Target: sterol-binding protein from Chloroflexota.

Target sequence: MAEKAANLQEAFEMMAARFNPNAAKGVNAIFQFELSGDDGGKYWIKIADQQMEAHEGEHESPTLTIIATAENYLKLVNGEIAPMTAFMQGKLRVKGNMGEAMKLQSIFGL

Starting minibinder: KEETVPRFNKEDVRFIIEIVKKVMKKKGIKKEEAEKEVREFYKKKKDTEKSRQAKKGMLLIVKIIFTFSEKYLEKFLKELKALLKELENQ

A model of the two together, with the target as the first chain:
């Protein structure tokens, strides 16, 4: 059984552990996350040179922004909701190019 | 600028399933034709904030699916069918 993240810190740690450098080839982007609700927060991930950095807070000029409740994002990271299903149910919103956002699936095994 | 949050019901999901199938056919539907079908589908619906949001979200999805590889379209279709099954059980 795969372990599941219980909070946002664990979710981003799991994403870092799942990071696939080969899937990130040619990607140069800053993904802002705005995760609302109790135990929510703002985070951003920079991907460049097949490496990632994760940071708390708000980036000045993100490439795109992913908006969800913390609860729904945890379900997504834990594989309880597929990303496009979450989008179609209104549980996930994207400011920016959805095609670029879909790369997160392959990069982080979501 | 903020993307409109889609609120899809069973009918919306059935519709996009049919669009994806048409895209996957050998003589597949073109993007402009698919967008026209979306507009006609929502033209028949009562004009509400929910239907306007669903239309915006559906137009966005149609735009995106034409960037998908054939393999990813097959995966997306499988996910759509699973979503429909969930909605029918609620």

All structures and binding effects here are computed, and none has been tested experimentally.

## Candidate 1

Problem: How would K1Q and E3T in the binder change its interaction with the target?

Solution: Predicted binding hardly changes, so the start remains the running best. Unlike Glu3, binder Thr3 packs against target Phe87 and hydrogen-bonds to the Val94 backbone, while position 1 stays peripheral. The added contacts bring no evident benefit.

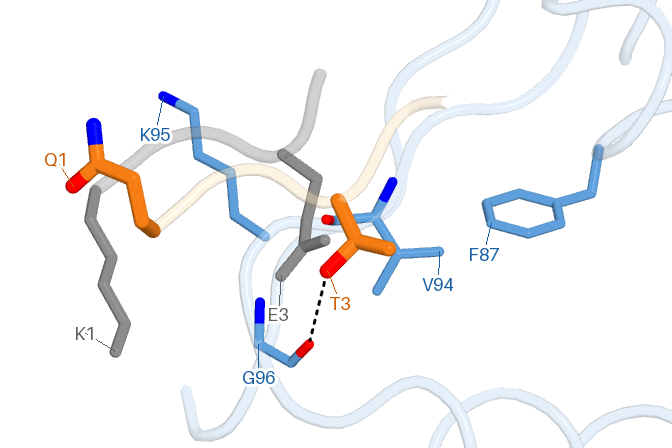
E3T and K1Q (old side chains gray, new orange) with target Phe87, Val94, Lys95 and Gly96 (blue). Throughout, dashed lines are the polar contacts of just the one model drawn; only those that persist from model to model count as bonds in the text.

## Candidate 2

Problem: Compared with the running best, does F8W improve binding?

Solution: No, predicted binding declines. Binder Phe8 rests against target Met88, and their backbones share a hydrogen bond. The variant cannot be placed reliably, perhaps because tryptophan is too bulky for this loop position.

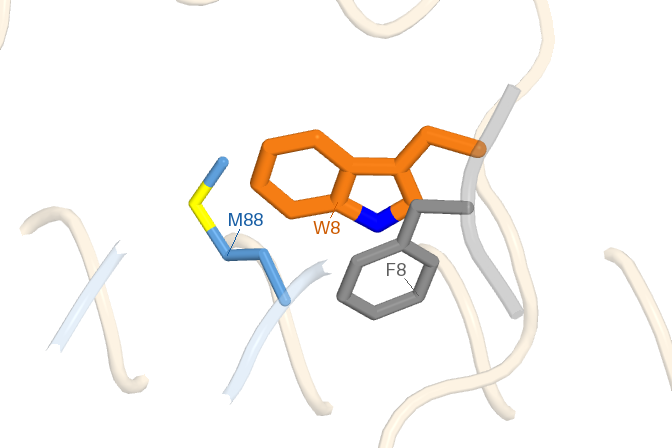
F8W with target Met88.

## Candidate 3

Problem: Does L80Y raise binding?

Solution: It doesn't; it lowers predicted binding. Leu80, in the binder's fourth helix, makes a nonpolar contact with target Met88. A larger, more polar tyrosine may fit poorly there, though the variant's placement is uncertain.

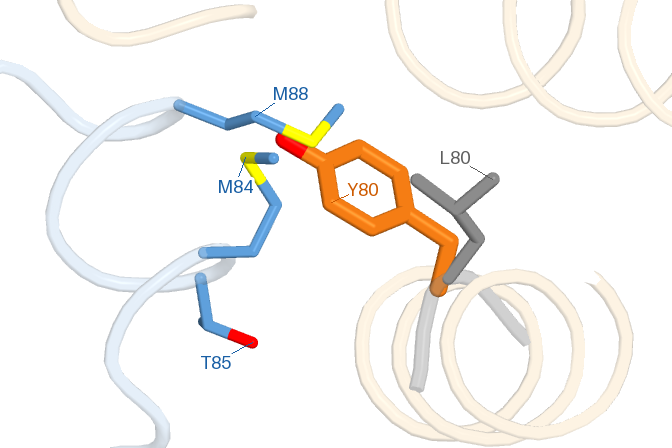
L80Y laid onto the earlier pose, with target Met84, Thr85 and Met88.

## Candidate 4

Problem: Would E2K with K75L be a gain or a loss for binding?

Solution: A predicted loss, with no dependable model of the complex. Binder Glu2 forms a salt bridge with target Arg93 and lies against Lys95, whereas binder Lys75 only grazes target Gln105. Charge repulsion at position 2 is plausible, but neither substitution is tested alone.

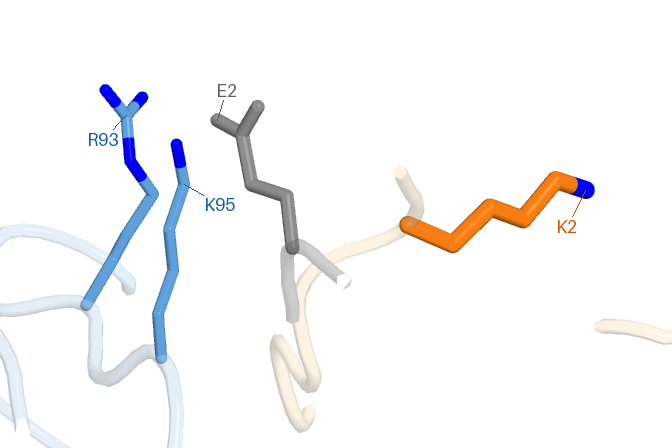
E2K with target Arg93 and Lys95.

## Candidate 5

Problem: Is the variant with E3I and F8N worse at binding than the running best?

Solution: Yes, it is predicted to be worse, and its docking is unresolved. Binder Glu3 has little contact to lose, so removing the Phe8 ring from target Met88 may be the costlier change.

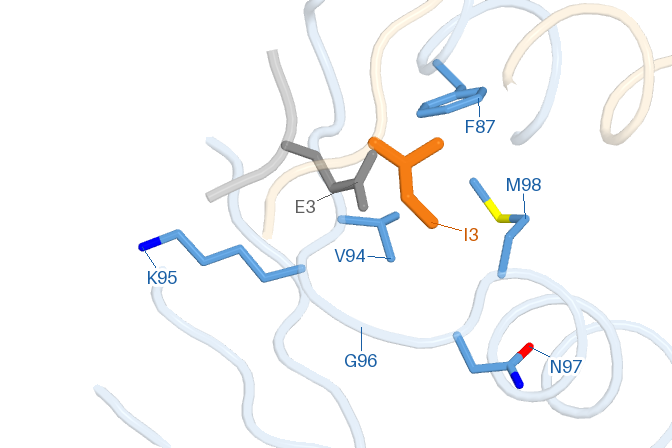
E3I with target Phe87 and Val94 through Met98.

## Candidate 6

Problem: Do E2Q and E3W make a worse binder than the running best?

Solution: Yes, computed binding is worse. Binder Gln2 lacks the charge that pairs Glu2 with target Arg93, and tryptophan adds bulk at position 3. Without a trustworthy structure, the cause stays open.

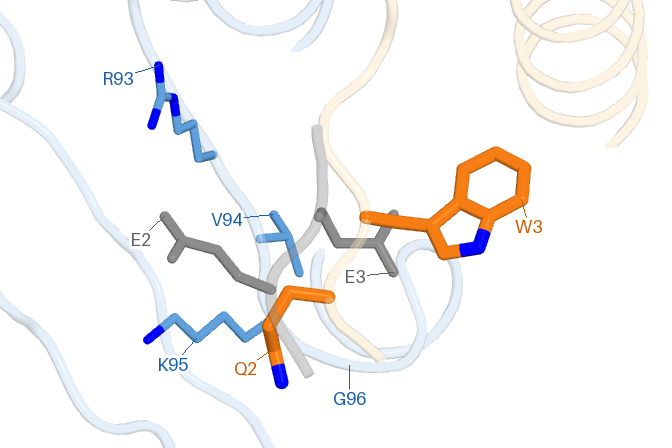
E3W and E2Q with target Arg93 through Gly96.

## Candidate 7

Problem: How would I64V change the interaction?

Solution: It likely wouldn't, according to the prediction. In the binder's third helix, Ile64 contacts target Met98, while the smaller valine meets Met84 and Met102. These flexible methionines seem to accommodate either side chain.

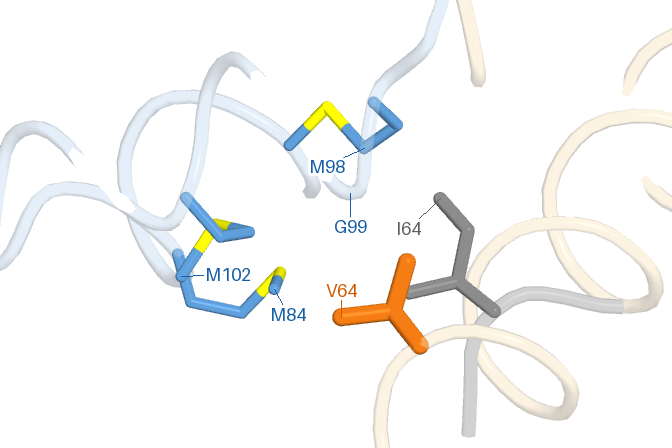
I64V with target Met84, Met98, Gly99 and Met102.

## Candidate 8

Problem: Does the version with V5G and F68N improve on the running best?

Solution: No, predicted binding is on a par. Neither position has much target contact before or after. The binder shifts: its Glu2 leaves target Arg93 and Lys95 to hydrogen-bond with Ser36, and its Tyr72 loses a hydrogen bond to target Gln105.

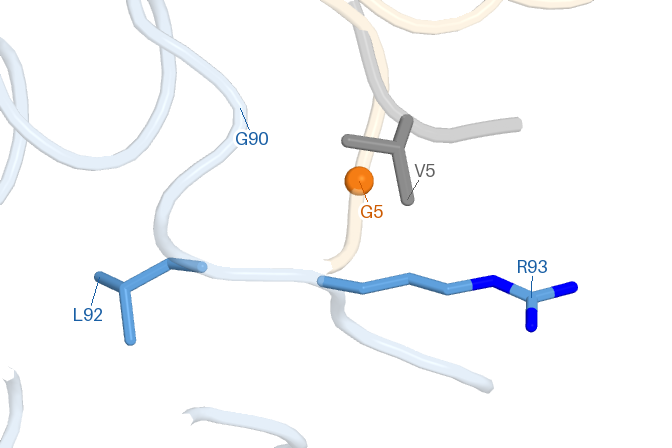
V5G with target Gly90, Leu92 and Arg93.

## Candidate 9

Problem: Do K1S and V5N raise binding?

Solution: They do in the prediction, and this becomes the running best. Binder Asn5 settles against target Arg93, which Val5 only brushes, while Ser1 stays peripheral. Binder Glu3 takes over the Arg93 salt bridge from Glu2, which also leaves target Lys95, and binder Thr4 gains contact with target Phe87. The pair may help by reseating the loop.

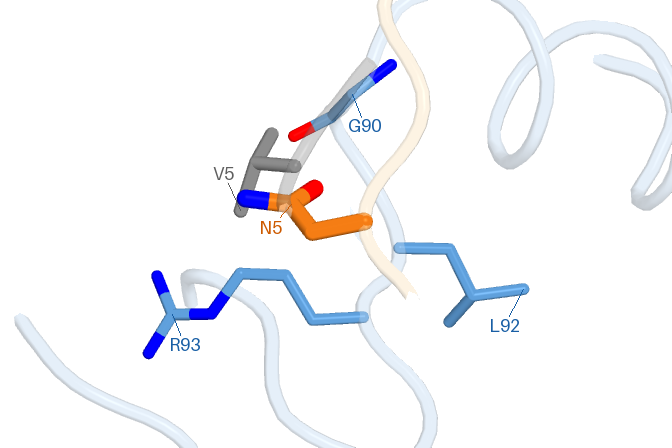
V5N with target Gly90, Leu92 and Arg93.

## Candidate 10

Problem: Would P6H with I64V be a gain or a loss?

Solution: A predicted loss. Binder His6 keeps proline's contacts with target Phe87 and Gly90, and binder Val64 adds target Met98 to Met102. Other contacts form too, but binder Glu3 loses its packing against target Arg93. The earlier neutrality of I64V casts suspicion on P6H, although the background differs.

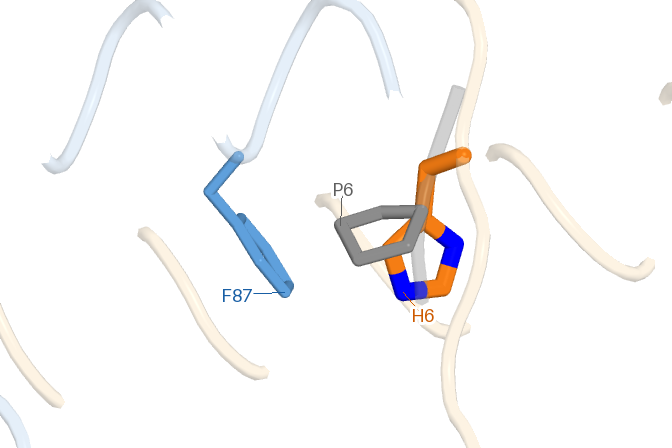
P6H with target Phe87.

## Candidate 11

Problem: Is the E79D variant worse at binding than the running best?

Solution: No, the predictions are comparable. Either acidic side chain on the binder's fourth helix only skims target Ala82 and Thr85, so shortening it probably sacrifices little.

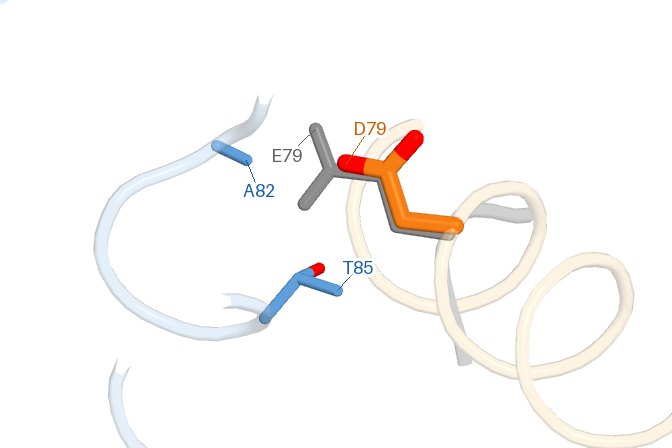
E79D with target Ala82 and Thr85.

## Candidate 12

Problem: Do S1T and R7G leave the design worse at binding the target?

Solution: Yes, modeled binding is worse. Binder Thr1 gains packing against target Lys95, and position 7 stays in light contact. However, binder Pro6 loses its backbone hydrogen bond to target Gly90, and binder Glu3 its packing against target Arg93. Glycine's flexibility may loosen the loop.

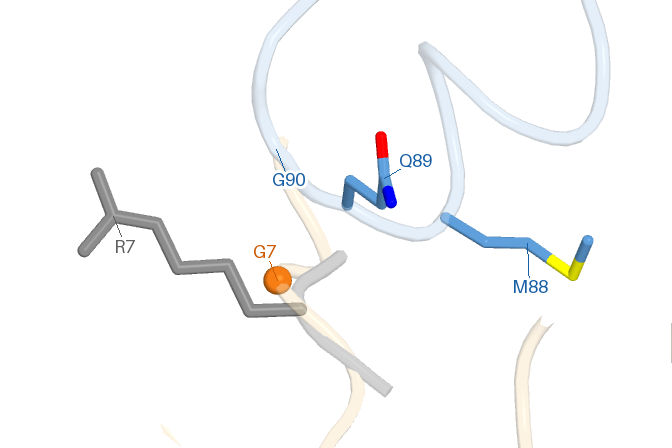
R7G with target Met88, Gln89 and Gly90.

## Candidate 13

Problem: How would E3F change the interaction?

Solution: It is predicted to strengthen it greatly, giving a new running best. Binder Phe3 gives up the salt bridge to target Arg93 but still lies against Arg93 and Lys95, adding Ile67 and Val94. Binder Asn5 also gains hydrogen bonds to the target backbone at Gly90 and Leu92. Arginine and lysine have long nonpolar stems, which may explain why this charged strand surface suits an aromatic ring.

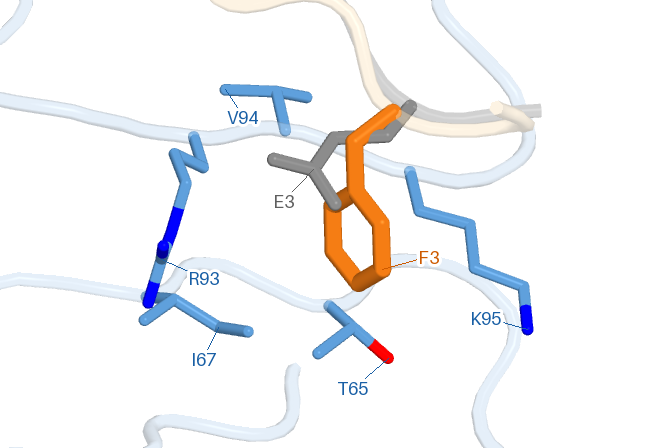
E3F with target Thr65, Ile67 and Arg93 through Lys95.

## Candidate 14

Problem: Compared with the running best, do F3V and L80A improve binding?

Solution: No, predicted binding declines. Binder Val3 retains only target Lys95, binder Ala80 falls short of target Met88, and binder Asn5 loses its hydrogen bonds to the target backbone. Both substitutions remove nonpolar surface, so either could contribute.

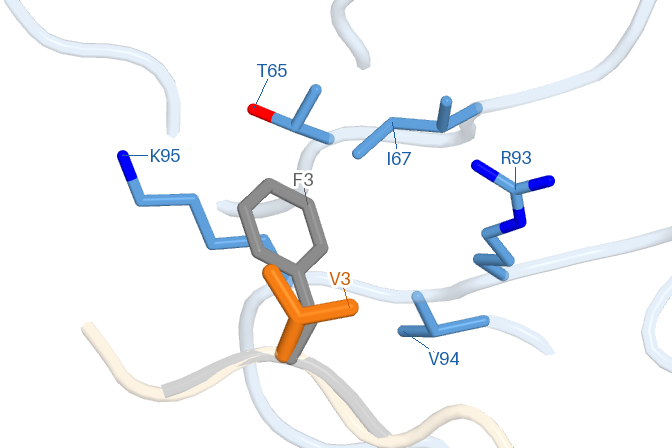
F3V with target Thr65, Ile67 and Arg93 through Lys95.

## Candidate 15

Problem: Do F3E and K22R raise binding?

Solution: They don't; computed binding falls. Binder Glu3 regains the salt bridge with target Arg93 but misses Ile67 and Val94, and binder Asn5 again loses its hydrogen bonds. Position 22 has no lasting target contact either way, making the missing ring the likelier cause.

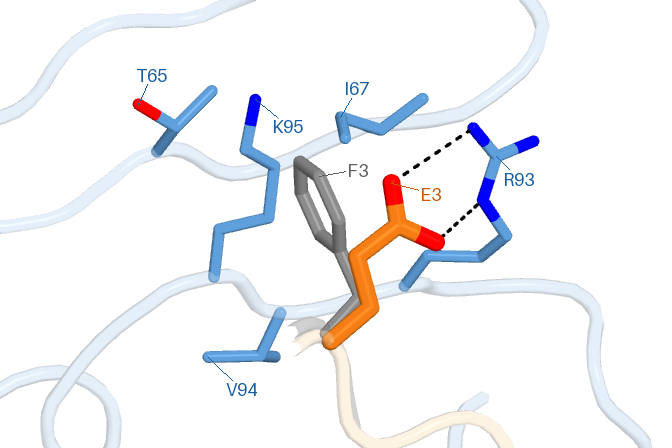
F3E with target Thr65, Ile67 and Arg93 through Lys95.

## Candidate 16

Problem: Would T4I with I16L be a gain or a loss?

Solution: A predicted gain, and both enter the running best. Binder Ile4 keeps threonine's contact with target Phe87 and backbone hydrogen bond with Val94, and also reaches Met98. Leu16, in the binder's first helix, newly grazes target Met88. Fuller nonpolar packing at position 4 is a plausible reason, though neither substitution is isolated.

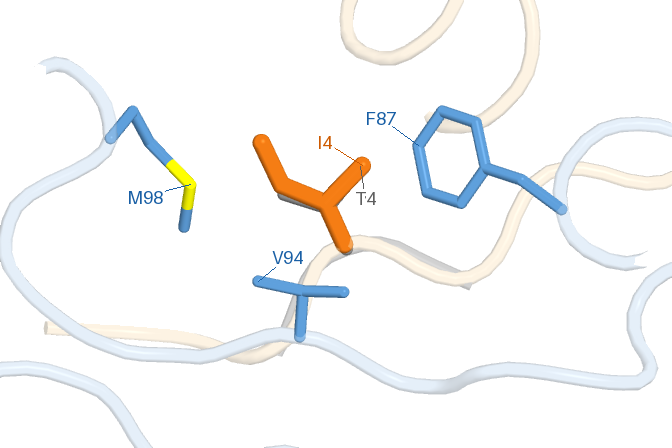
T4I with target Phe87, Val94 and Met98.

## Candidate 17

Problem: Is the variant with P6A and Y72E worse than the running best?

Solution: No, predicted binding is comparable. Binder Ala6 preserves proline's packing against target Phe87 and backbone hydrogen bond with Gly90. Binder Glu72 drops tyrosine's contact with target Gln105, which appears dispensable.

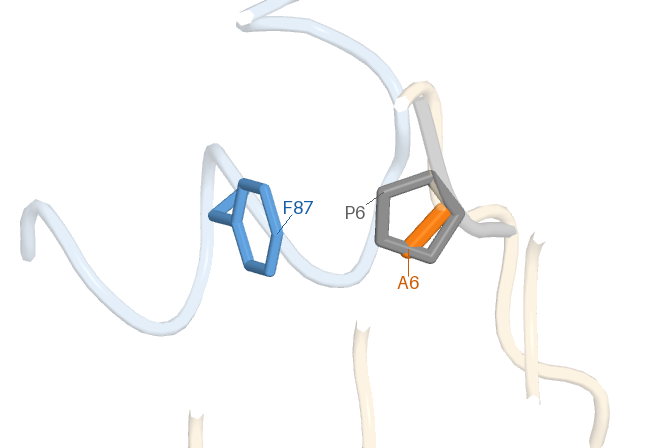
P6A with target Phe87.

## Candidate 18

Problem: Is the L83R variant worse at binding the target than the running best?

Solution: Yes, it is expected to be worse. Leu83, in the binder's fourth helix, touches target Met88 and Gln89, while arginine keeps only Gln89. A charged side chain probably suits the nonpolar methionine less well.

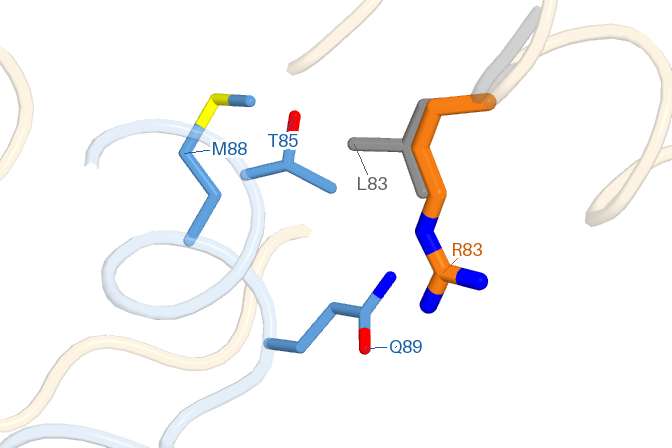
L83R with target Thr85, Met88 and Gln89.

## What the predictions favor

The overall best is candidate 16, which carries K1S, E3F, T4I, V5N and I16L and is predicted to bind far better than the start.

Final sequence: SEFINPRFNKEDVRFLIEIVKKVMKKKGIKKEEAEKEVREFYKKKKDTEKSRQAKKGMLLIVKIIFTFSEKYLEKFLKELKALLKELENQ

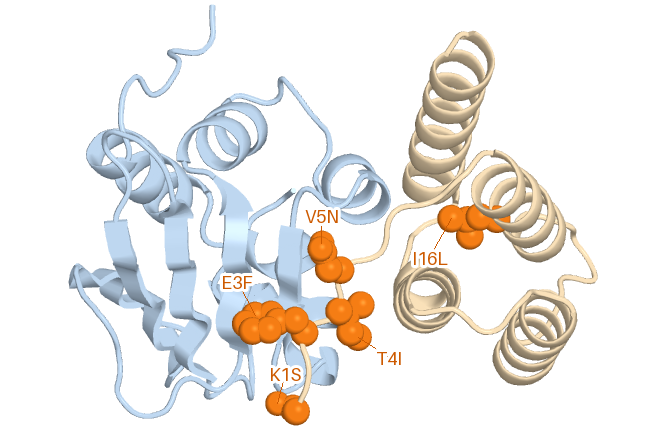
The final complex, with the target pale blue, the binder pale orange and side chains that differ from the start as orange spheres.

The predictions favor a binder whose opening loop lies along the target's Leu92 to Lys95 strand. The clearest preference is phenylalanine at binder position 3, covering target Thr65, Ile67 and Arg93 through Lys95. Isoleucine at 4 and asparagine at 5 also appear favorable, though each arrives with another substitution. Backbone hydrogen bonds join binder positions 4, 6 and 8 to target Val94, Gly90 and Met88, respectively.

Nearby, target Met84, Phe87, Met88, Met98 and Met102 form a nonpolar patch, met by binder Phe8, Leu60, Ile61, Ile64, Phe76, Leu80 and Leu83. The models tolerate alanine at 6, valine at 64 in the starting design, and the changes tried at 72 and 79. They disfavor tryptophan at 8, tyrosine at 80, arginine at 83 and trading the ring at 3 for a salt bridge. Paired substitutions also suggest avoiding valine at 3, histidine at 6, glycine at 7, asparagine at 8 and alanine at 80.